The target is 3-hydroxyacyl-CoA dehydrogenase from Agaricomycetes, or possibly one domain of it.

Target sequence: MKVSDRTFVVSGGSSGLGLATVEDLLSQGAYISILDRSSPPTTISNNSHLKFFKTDITNLSQIESAVKQTVSWTRETKARLGGVINCAGVGTAEKMINVNGELHSLELWNFVLAVNLTGTFNLTRLVLKYLVKVEPEESVDGERGVVIFVSSAAAYEGQTGQTAYSASKGALRSMTLPMAREMARHAIRVVSIAPGPFDSSMTAHFSGRVRKSIENGIYPSRFGQPYEFARTVRWILDCPYVNGETFRLSGGGRLAAKL

Starting design, a 92-residue minibinder: MSDKLYTKKELGDAWQRGLGFIDEFEIIWDLMVDPEENPELTIEQFVNMLAHVYKMSEEEKAILARYLETGEITDELRALAEALKFRGFPVH

Here is the predicted structure of the unmutated complex.
Amino acid sequence: MKVSDRTFVVSGGSSGLGLATVEDLLSQGAYISILDRSSPPTTISNNSHLKFFKTDITNLSQIESAVKQTVSWTRETKARLGGVINCAGVGTAEKMINVNGELHSLELWNFVLAVNLTGTFNLTRLVLKYLVKVEPEESVDGERGVVIFVSSAAAYEGQTGQTAYSASKGALRSMTLPMAREMARHAIRVVSIAPGPFDSSMTAHFSGRVRKSIENGIYPSRFGQPYEFARTVRWILDCPYVNGETFRLSGGGRLAAKL
Amino acid sequence: MSDKLYTKKELGDAWQRGLGFIDEFEIIWDLMVDPEENPELTIEQFVNMLAHVYKMSEEEKAILARYLETGEITDELRALAEALKFRGFPVH
């Protein structure tokens, strides 16, 4: 689909992979609605193609308000709604039974699912309400838009302590194909990306030992760069036959377990 | 802050006593501390390491450092523990 003069909703767009995606799409002439708890960097916050909506992804009223305002904005700019890119997520770590014999907390289980799964589902559901009404492109395929989920390598090869996180990211992977099949009659594609290790503010502080251990199992022998994630998003948008799949973006890596 | 060095066990025991959620402490420690290079940390080093993970404010850093120095569990520490537990850490 065309990226220029289209509007994309990006959750988690103020930092990390979401921010890299926002920056790349802005550079291609897209309009971006960021839904995030934190403001975007000042380097992009005054861009006329950008709106920021402070949003807790677990708060349905905030999501609905942000989506409605985004749709109103598309009427002003005439940049039709083009899709949603779901980059919001949290990591947590808890074992089923910890060193003190304590059970995995239900509160943390519910929190991880509320952010990563239910919040993403609610945002997508509310965006789809409007996206199905968008005029299709004049191209041969007549696309209305694209939904992108961000799964994880943890959906395939989660580590100890990632049971809740892996469940949430596995669910995003699993719902991709059925949603793609439902949305096909509306000319909307649904695709997921499952990132492996990427450079971030957190991974920059990994010990040299841990970093080398991970890098030895991947090619190129380095962590992925946020711009490589953003290019993958743009490839998905640009390629109409990419639909209903989850793409691992991990340098061919498969993280070994530590028992 | 003191220049005293603390072990993983000492800081882990303090974390469990004051904050709980010991599995996150252990995973963060194992990712960021090399046992063959610098197996012990000062309170300042430990607090700064956690500040990168949880994106802690200077006020939050001071609350944690005070607890680690004094052992006193305050209402401010309990509020911090709750905030960190449900803040999570960035994954993407």
């Amino acid at each position: 689909m065309k990226v220029s003069d289209r509007t994309f909703v990006v959750s988690g767009g103020s930092s990390g992979l979401g921010l890299a995606t926002v920056e790349d799409l802005l550079s291609q002439g897209a309009y971006i609605s960021i839904l995030d708890r934190s403001s975007p960097p000042t380097t992009i916050s005054n861009n006329s193609h950008l709106k920021f909506f402070k949003t807790d992804i677990t708060n349905l009223s905030q999501i609905e308000s942000a989506v409605k305002q985004t749709v109103s904005w598309t009427r002003e700019t005439k940049a039709r709604l083009g899709g949603v890119i779901n980059c919001a997520g949290v990591g947590t770590a808890e074992k089923m039974i910890n060193v003190n014999g304590e059970l995995h907390s239900l509160e943390l289980w519910n929190f991880v699912l509320a952010v990563n799964l239910t919040g993403t589902f609610n945002l997508t559901r509310l965006v789809l309400k409007y996206l199905v009404k968008v005029e299709p492109e004049e191209s041969v395929d007549g696309e209305r838009g694209v939904v992108i989920f961000v799964s994880s390598a943890a959906a395939y090869e989660g580590q100890t302590g990632q049971t809740a996180y892996s469940a949430s990211k596995g669910a995003l992977r699993s719902m991709t194909l059925p949603m793609a099949r439902e949305m096909a009659r509306h000319a909307i594609r649904v695709v997921s990306i499952a990132p492996g290790p990427f450079d971030s503010s957190m991974t920059a502080h990994f010990s040299g030992r841990v970093r080398k251990s991970i890098e030895n199992g991947i090619y190129p022998s380095r962590f992925g760069q946020p711009y490589e994630f953003a290019r993958t998003v743009r490839w998905i948008l640009d390629c109409p036959y990419v639909n209903g799949e989850t793409f691992r973006l991990s340098g061919g890596g498969r993280l070994a377990a530590k028992l | 802050m003191s220049d005293k060095l603390y072990t993983k066990k000492e800081l882990g025991d303090a974390w469990q006593r004051g904050l709980g959620f010991i599995d996150e402490f252990e995973i963060i420690w194992d990712l960021m501390v090399d046992p063959e290079e610098n197996p012990e940390l000062t309170i300042e080093q430990f607090v700064n390491m956690l500040a990168h993970v949880y994106k802690m404010s200077e006020e939050e850093k001071a609350i944690l450092a005070r607890y680690l120095e004094t052992g006193e569990i305050t209402d401010e520490l309990r509020a911090l523990a709750e905030a960190l537990k449900f803040r999570g850490f960035p994954v993407h």

All structures and changes in binding described here come from computation, not from measurement.

## D23M in helix 2

The first variant, D23M, is predicted to bind worse than the starting design. Asp23 sits in the binder's second helix, where it rests against Glu94 and Lys95 in a target loop and forms a hydrogen bond to the backbone of Lys95. Methionine is longer, uncharged and poorly suited to that bond. It touches the target's Ala93 instead, and the neighboring binder residue Ile22 loses contact with the target's Asn98. The hydrophobic contact seems a poor trade for the polar one, and the starting design remains the template, the design on which the next mutation is made.

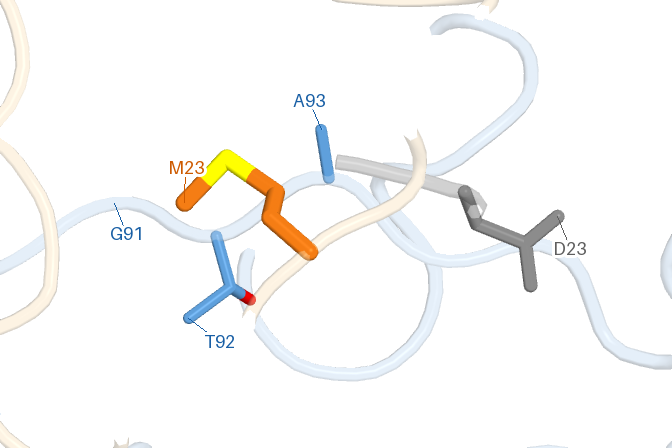
D23M near the target's Gly91, Thr92 and Ala93, with the old binder laid onto the new pose, the old side chain in gray, the new one in orange and target residues in blue. In every panel, a dashed line is a polar contact in that particular model; some don't hold up in repeat predictions, and the text doesn't count them.

## D23N in helix 2

D23N ranks lower than the template. Asparagine has nearly the shape of aspartate but no charge, so this is a much gentler change than methionine. Even so, Asn23 gives up the contacts with Glu94 and Lys95 and lies against the target's Asn98. Next door, the binder's Glu24 loses its hydrogen bond to the backbone of the target's Ala93. Size and polarity alone do not appear to be enough here, and Asp23 stays.

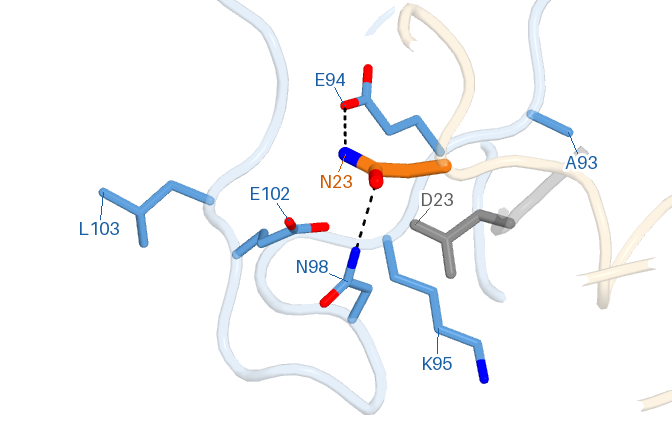
D23N with the target's Ala93, Glu94, Lys95 and Asn98.

## D23Q in helix 2

The predicted effect of D23Q is negative. Glutamine, a neutral amide one carbon longer than asparagine, still reaches the target's Glu94 but loses Lys95 and the backbone hydrogen bond.

Other contacts shift too. The binder's Gln16 gains a hydrogen bond to the target's Glu102, and its Val91 picks up Gly89. Meanwhile, the binder's Ile22 leaves Asn98, Glu24 loses its hydrogen bond to Ala93, and Phe86 parts from Leu108. The gains apparently do not cover the losses, and the template is unchanged.

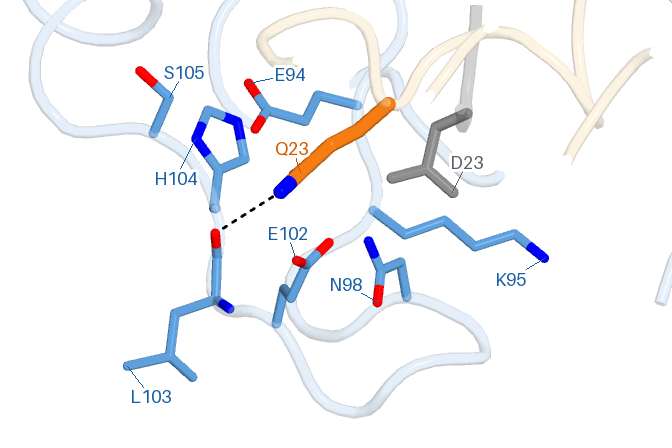
D23Q among the target's Glu94, Lys95, Asn98 and Glu102.

## E82R in helix 5

E82R is predicted to bind better. Glu82, in the binder's fifth helix, has no consistent contact with the target. Arginine in its place forms a salt bridge with Glu107, on the target helix that the binder's Phe86 already leans against. The binder's Val91 also gains a contact with the target's Gly89.

The likely explanation is charge matching: an acid with no partner becomes a long, basic side chain that can reach a target acid. This variant becomes the template.

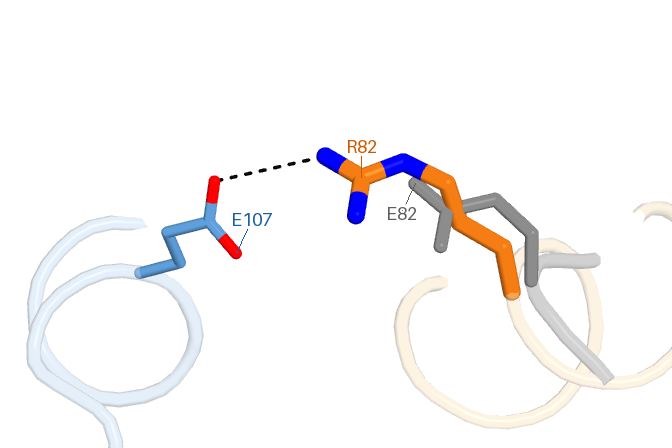
E82R beside the target's Glu107.

## K85A in helix 5

K85A is predicted to be severely damaging. Lys85 lies one helical turn beyond Arg82 and rests against the target's Leu108, a reminder that the hydrocarbon stem of lysine can serve as a hydrophobic surface. Alanine only grazes the target's Leu108 and Phe111, although the binder's Phe89 gains a contact with Ala93.

The mutation removes both reach and positive charge, and either loss could account for the drop. The template keeps Lys85.

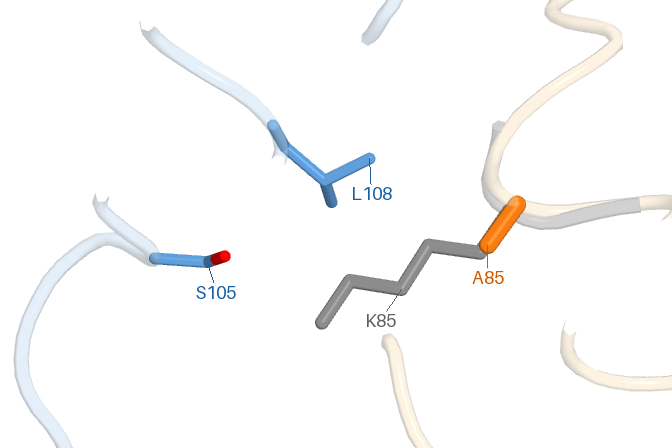
K85A with the target's Ser105 and Leu108.

## K85R in helix 5

With K85R, the design ranks higher. Arginine keeps the positive charge and extends it a little farther on a broad guanidinium group. Where lysine lies against Leu108, Arg85 forms a salt bridge with the target's Glu94. At the binder's tail, His92 gains a hydrogen bond to the backbone of the target's Cys87, while Val91 lets go of Gly89.

Taken with the alanine result, this suggests that position 85 benefits from a long, basic side chain, especially one that can pair with Glu94. The template now carries E82R+K85R.

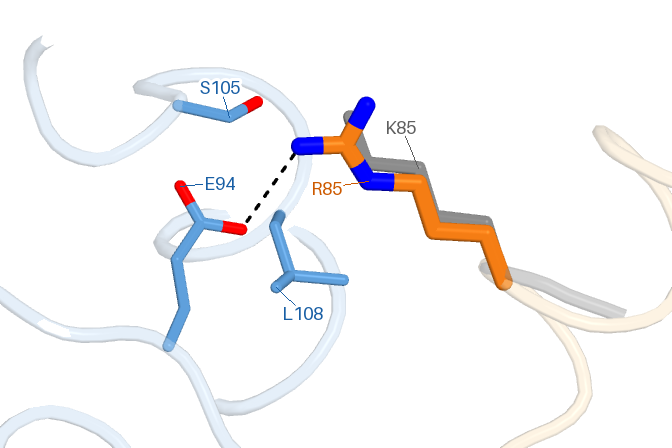
K85R with the target's Glu94, Ser105 and Leu108.

## D23S in helix 2

D23S is predicted to bind far worse than this template. The small hydroxyl side chain preserves much of what aspartate does: Ser23 touches the target's Glu94 and forms a hydrogen bond to the backbone of Lys95, though it no longer lies against that residue. The binder even gains a salt bridge from Glu26 to Lys95 and a contact from Phe89 to Ala93.

These contacts do little to explain so large a drop. Serine does share the loss of negative charge with the earlier replacements, which may matter beside a target lysine. Asp23 is retained.

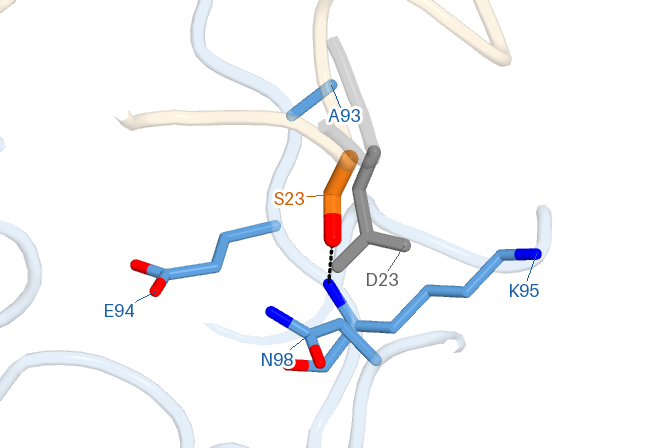
D23S with the target's Ala93, Glu94, Lys95 and Asn98.

## I27Y in helix 2

I27Y is predicted to be advantageous. Ile27, one turn along the helix from Asp23, sits against the target's Ala93, and tyrosine keeps that partner. The new interaction appears nearby, where the binder's Glu24 gains a hydrogen bond from its own backbone to that of Ala93.

Alanine's small side chain can leave room for a bulky neighbor. The aromatic ring may fill that space better and help seat the helix against the target loop, though this is an inference. The mutation is carried forward, giving a template with I27Y+E82R+K85R.

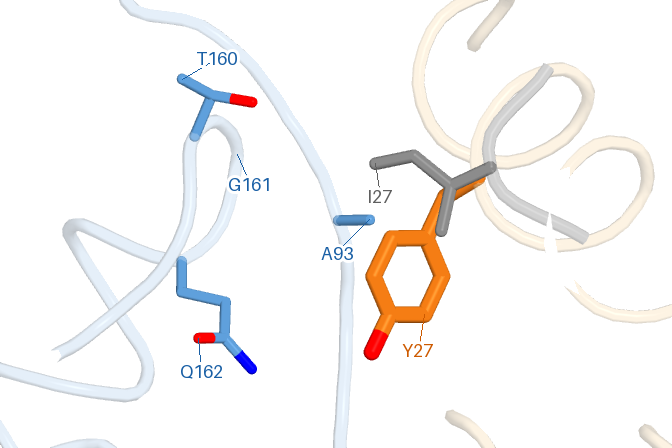
I27Y with the target's Ala93, Thr160, Gly161 and Gln162.

## D23N on the current template

Made on this updated template, D23N ranks much lower. This time Asn23 reproduces the contacts of aspartate, lying against the target's Glu94 and Lys95 and keeping the hydrogen bond to the Lys95 backbone.

The contacts therefore do not explain the outcome. With shape and partners so similar, the missing negative charge is the most plausible cause, even though Asp23 makes no direct salt bridge in the models. The template stays as it is.

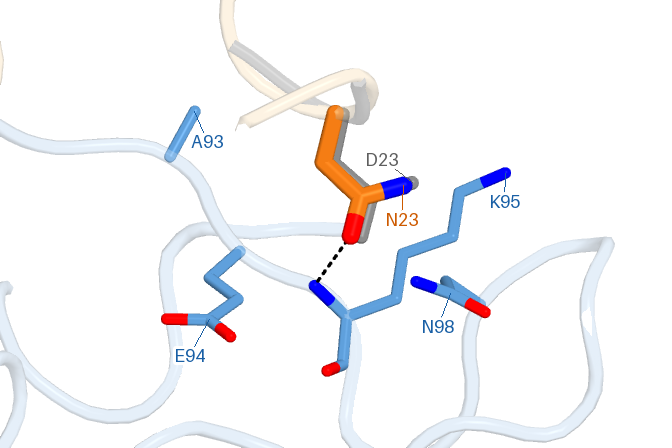
D23N on the updated template, with the target's Ala93, Glu94, Lys95 and Asn98.

## D23K in helix 2

D23K has a strongly negative predicted effect. It replaces the short acid that holds the target's Glu94 and Lys95 with a long, positively charged side chain. The modelled binding arrangement is too uncertain to assign contacts to Lys23.

Repulsion from the target's Lys95 is one possibility, and it would fit the poor showing of every neutral replacement tried here. Aspartate again remains in the template.

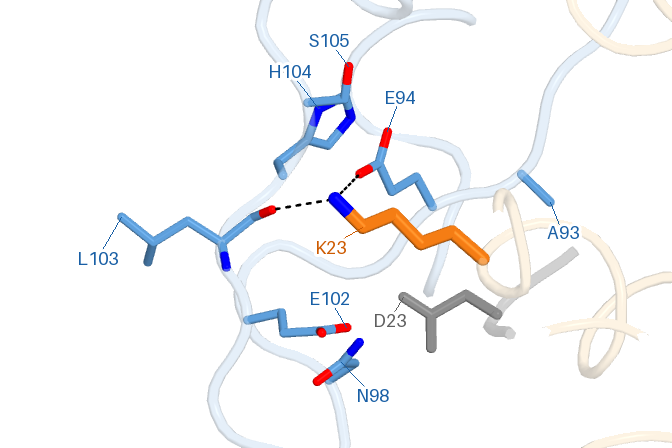
D23K in an uncertain model, with the target's Ala93, Glu94, Asn98 and Glu102.

## H52L in helix 3

H52L is predicted to be tolerated, ranking about level with the template. His52, in the binder's third helix, lies against the target's His205 and forms a hydrogen bond with it. Leucine keeps the contact but has no polar group for the bond.

That hydrogen bond may add little, or leucine's hydrophobic surface may make up for it. With no predicted gain, the template keeps His52.

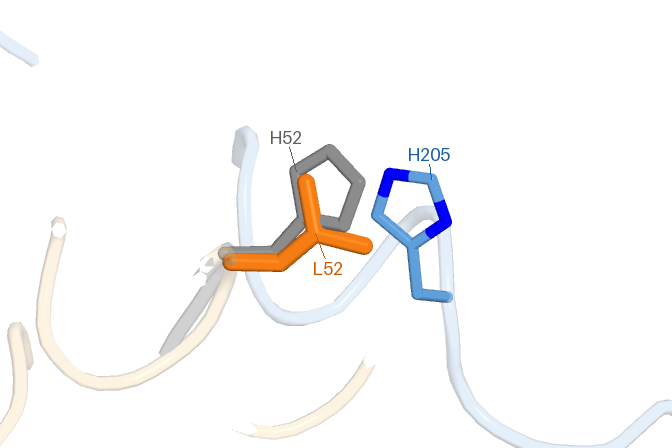
H52L beside the target's His205.

## F21V in the loop before helix 2

The F21V variant is predicted to bind worse. The binder's Phe21 only brushes the target's Glu94, and the smaller valine actually makes firmer contact with it. The binder's Gln16 also gains a hydrogen bond to the target's Asn100, and Asp23 now touches Asn98 and bonds to it. However, Glu24 loses its hold on the target's Ala93 entirely, hydrogen bonds included.

Phe21 may therefore matter mainly for positioning the start of helix 2, which would explain how a residue with so little direct contact can be costly to change. It stays in the template.

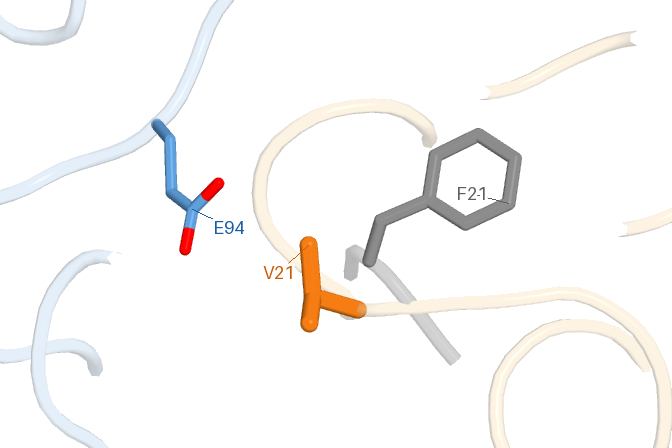
F21V beside the target's Glu94.

## V91A in the C-terminal tail

V91A leaves predicted binding about the same. The binder's Val91 nestles against the target's Val90 and Tyr165. Alanine keeps both partners, adds Gly89, and makes a hydrogen bond from its backbone to Tyr165.

A smaller side chain may let the tail settle closer, offsetting the hydrophobic surface it gives up. The added contacts bring no clear advantage, so Val91 is kept.

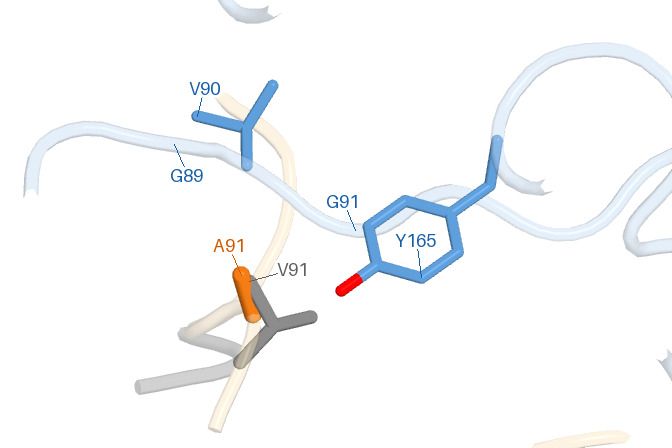
V91A with the target's Gly89, Val90, Gly91 and Tyr165.

## Q16R in helix 1

The predicted effect of Q16R is roughly neutral. Gln16, in the binder's first helix, makes only glancing contact with the target's Asn100 and Glu102. Arginine could in principle pair with that glutamate, but in the model it merely skims Asn100, and the binder's Ile22 loses its contact with Asn98.

Unlike Arg82 and Arg85, this arginine forms no salt bridge, which may be why it offers nothing extra. The mutation is not adopted.

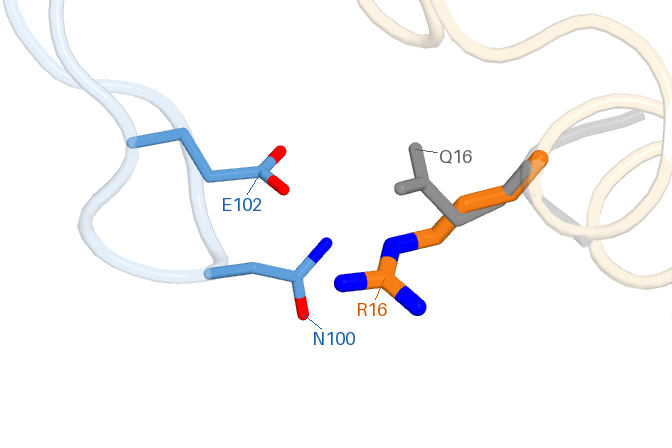
Q16R near the target's Asn100 and Glu102.

## R87E in helix 5

R87E ranks far lower than the template. The binder's Arg87 has only faint contact with the target's Val90 and Phe111, and the glutamate variant yields no reliable model of the complex, so contacts cannot explain the result.

The charge reversal puts an acid on a helix that engages the target's Glu94 and Glu107, which may be unfavorable. Arg87 could also help maintain the binder's own shape. It remains in place.

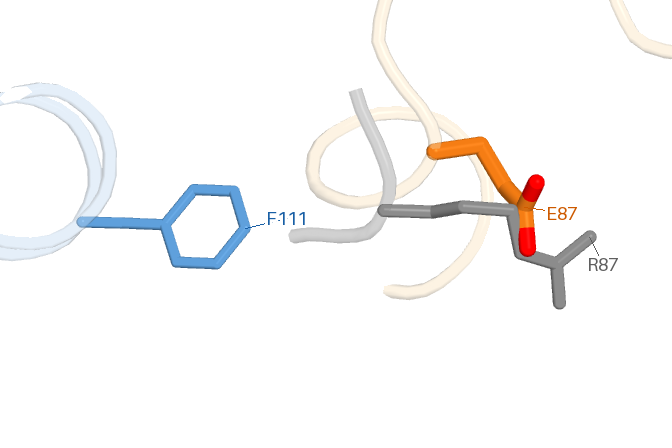
R87E in an uncertain model, near the target's Phe111.

## What this target wants from a binder

The best design overall carries I27Y+E82R+K85R. It ranks far higher than the starting design, and its interface is predicted with confidence.

Final sequence: MSDKLYTKKELGDAWQRGLGFIDEFEYIWDLMVDPEENPELTIEQFVNMLAHVYKMSEEEKAILARYLETGEITDELRALARALRFRGFPVH

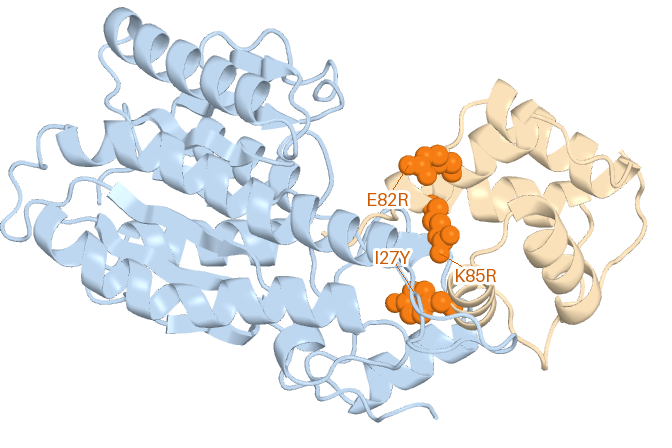
The whole final complex, with the target in pale blue, the binder in pale orange and the side chains changed by I27Y+E82R+K85R as orange spheres.

On helix 5, the predictions favor arginines at binder positions 82 and 85, paired with the target's Glu107 and Glu94. Beside them, the binder's Phe86 covers the target's Glu107, Leu108 and Phe111. On helix 2, they favor aspartate at 23 against Glu94 and Lys95, and tyrosine over isoleucine at 27 against Ala93, with Glu24 bonded to the Ala93 backbone.

Several other binder residues carry the modelled interface but were never varied. Leu31 and Met32 offer hydrophobic surface to the target's Phe206, with Met32 also reaching Met202 and His205, and Asp34 pairs with Arg209. In the tail, Phe89 makes a backbone hydrogen bond with the target's Gly91, Pro90 touches Met202, and His92 lies against Leu17 and Val150 while bonding to Lys169.

The predictions leave room for leucine at binder position 52, alanine at 91 and arginine at 16. They argue against neutral or positive replacements for Asp23, shortening position 85 to alanine, shrinking Phe21 to valine, and putting glutamate at 87. The last two suggest that even residues that hardly meet the target can be worth preserving.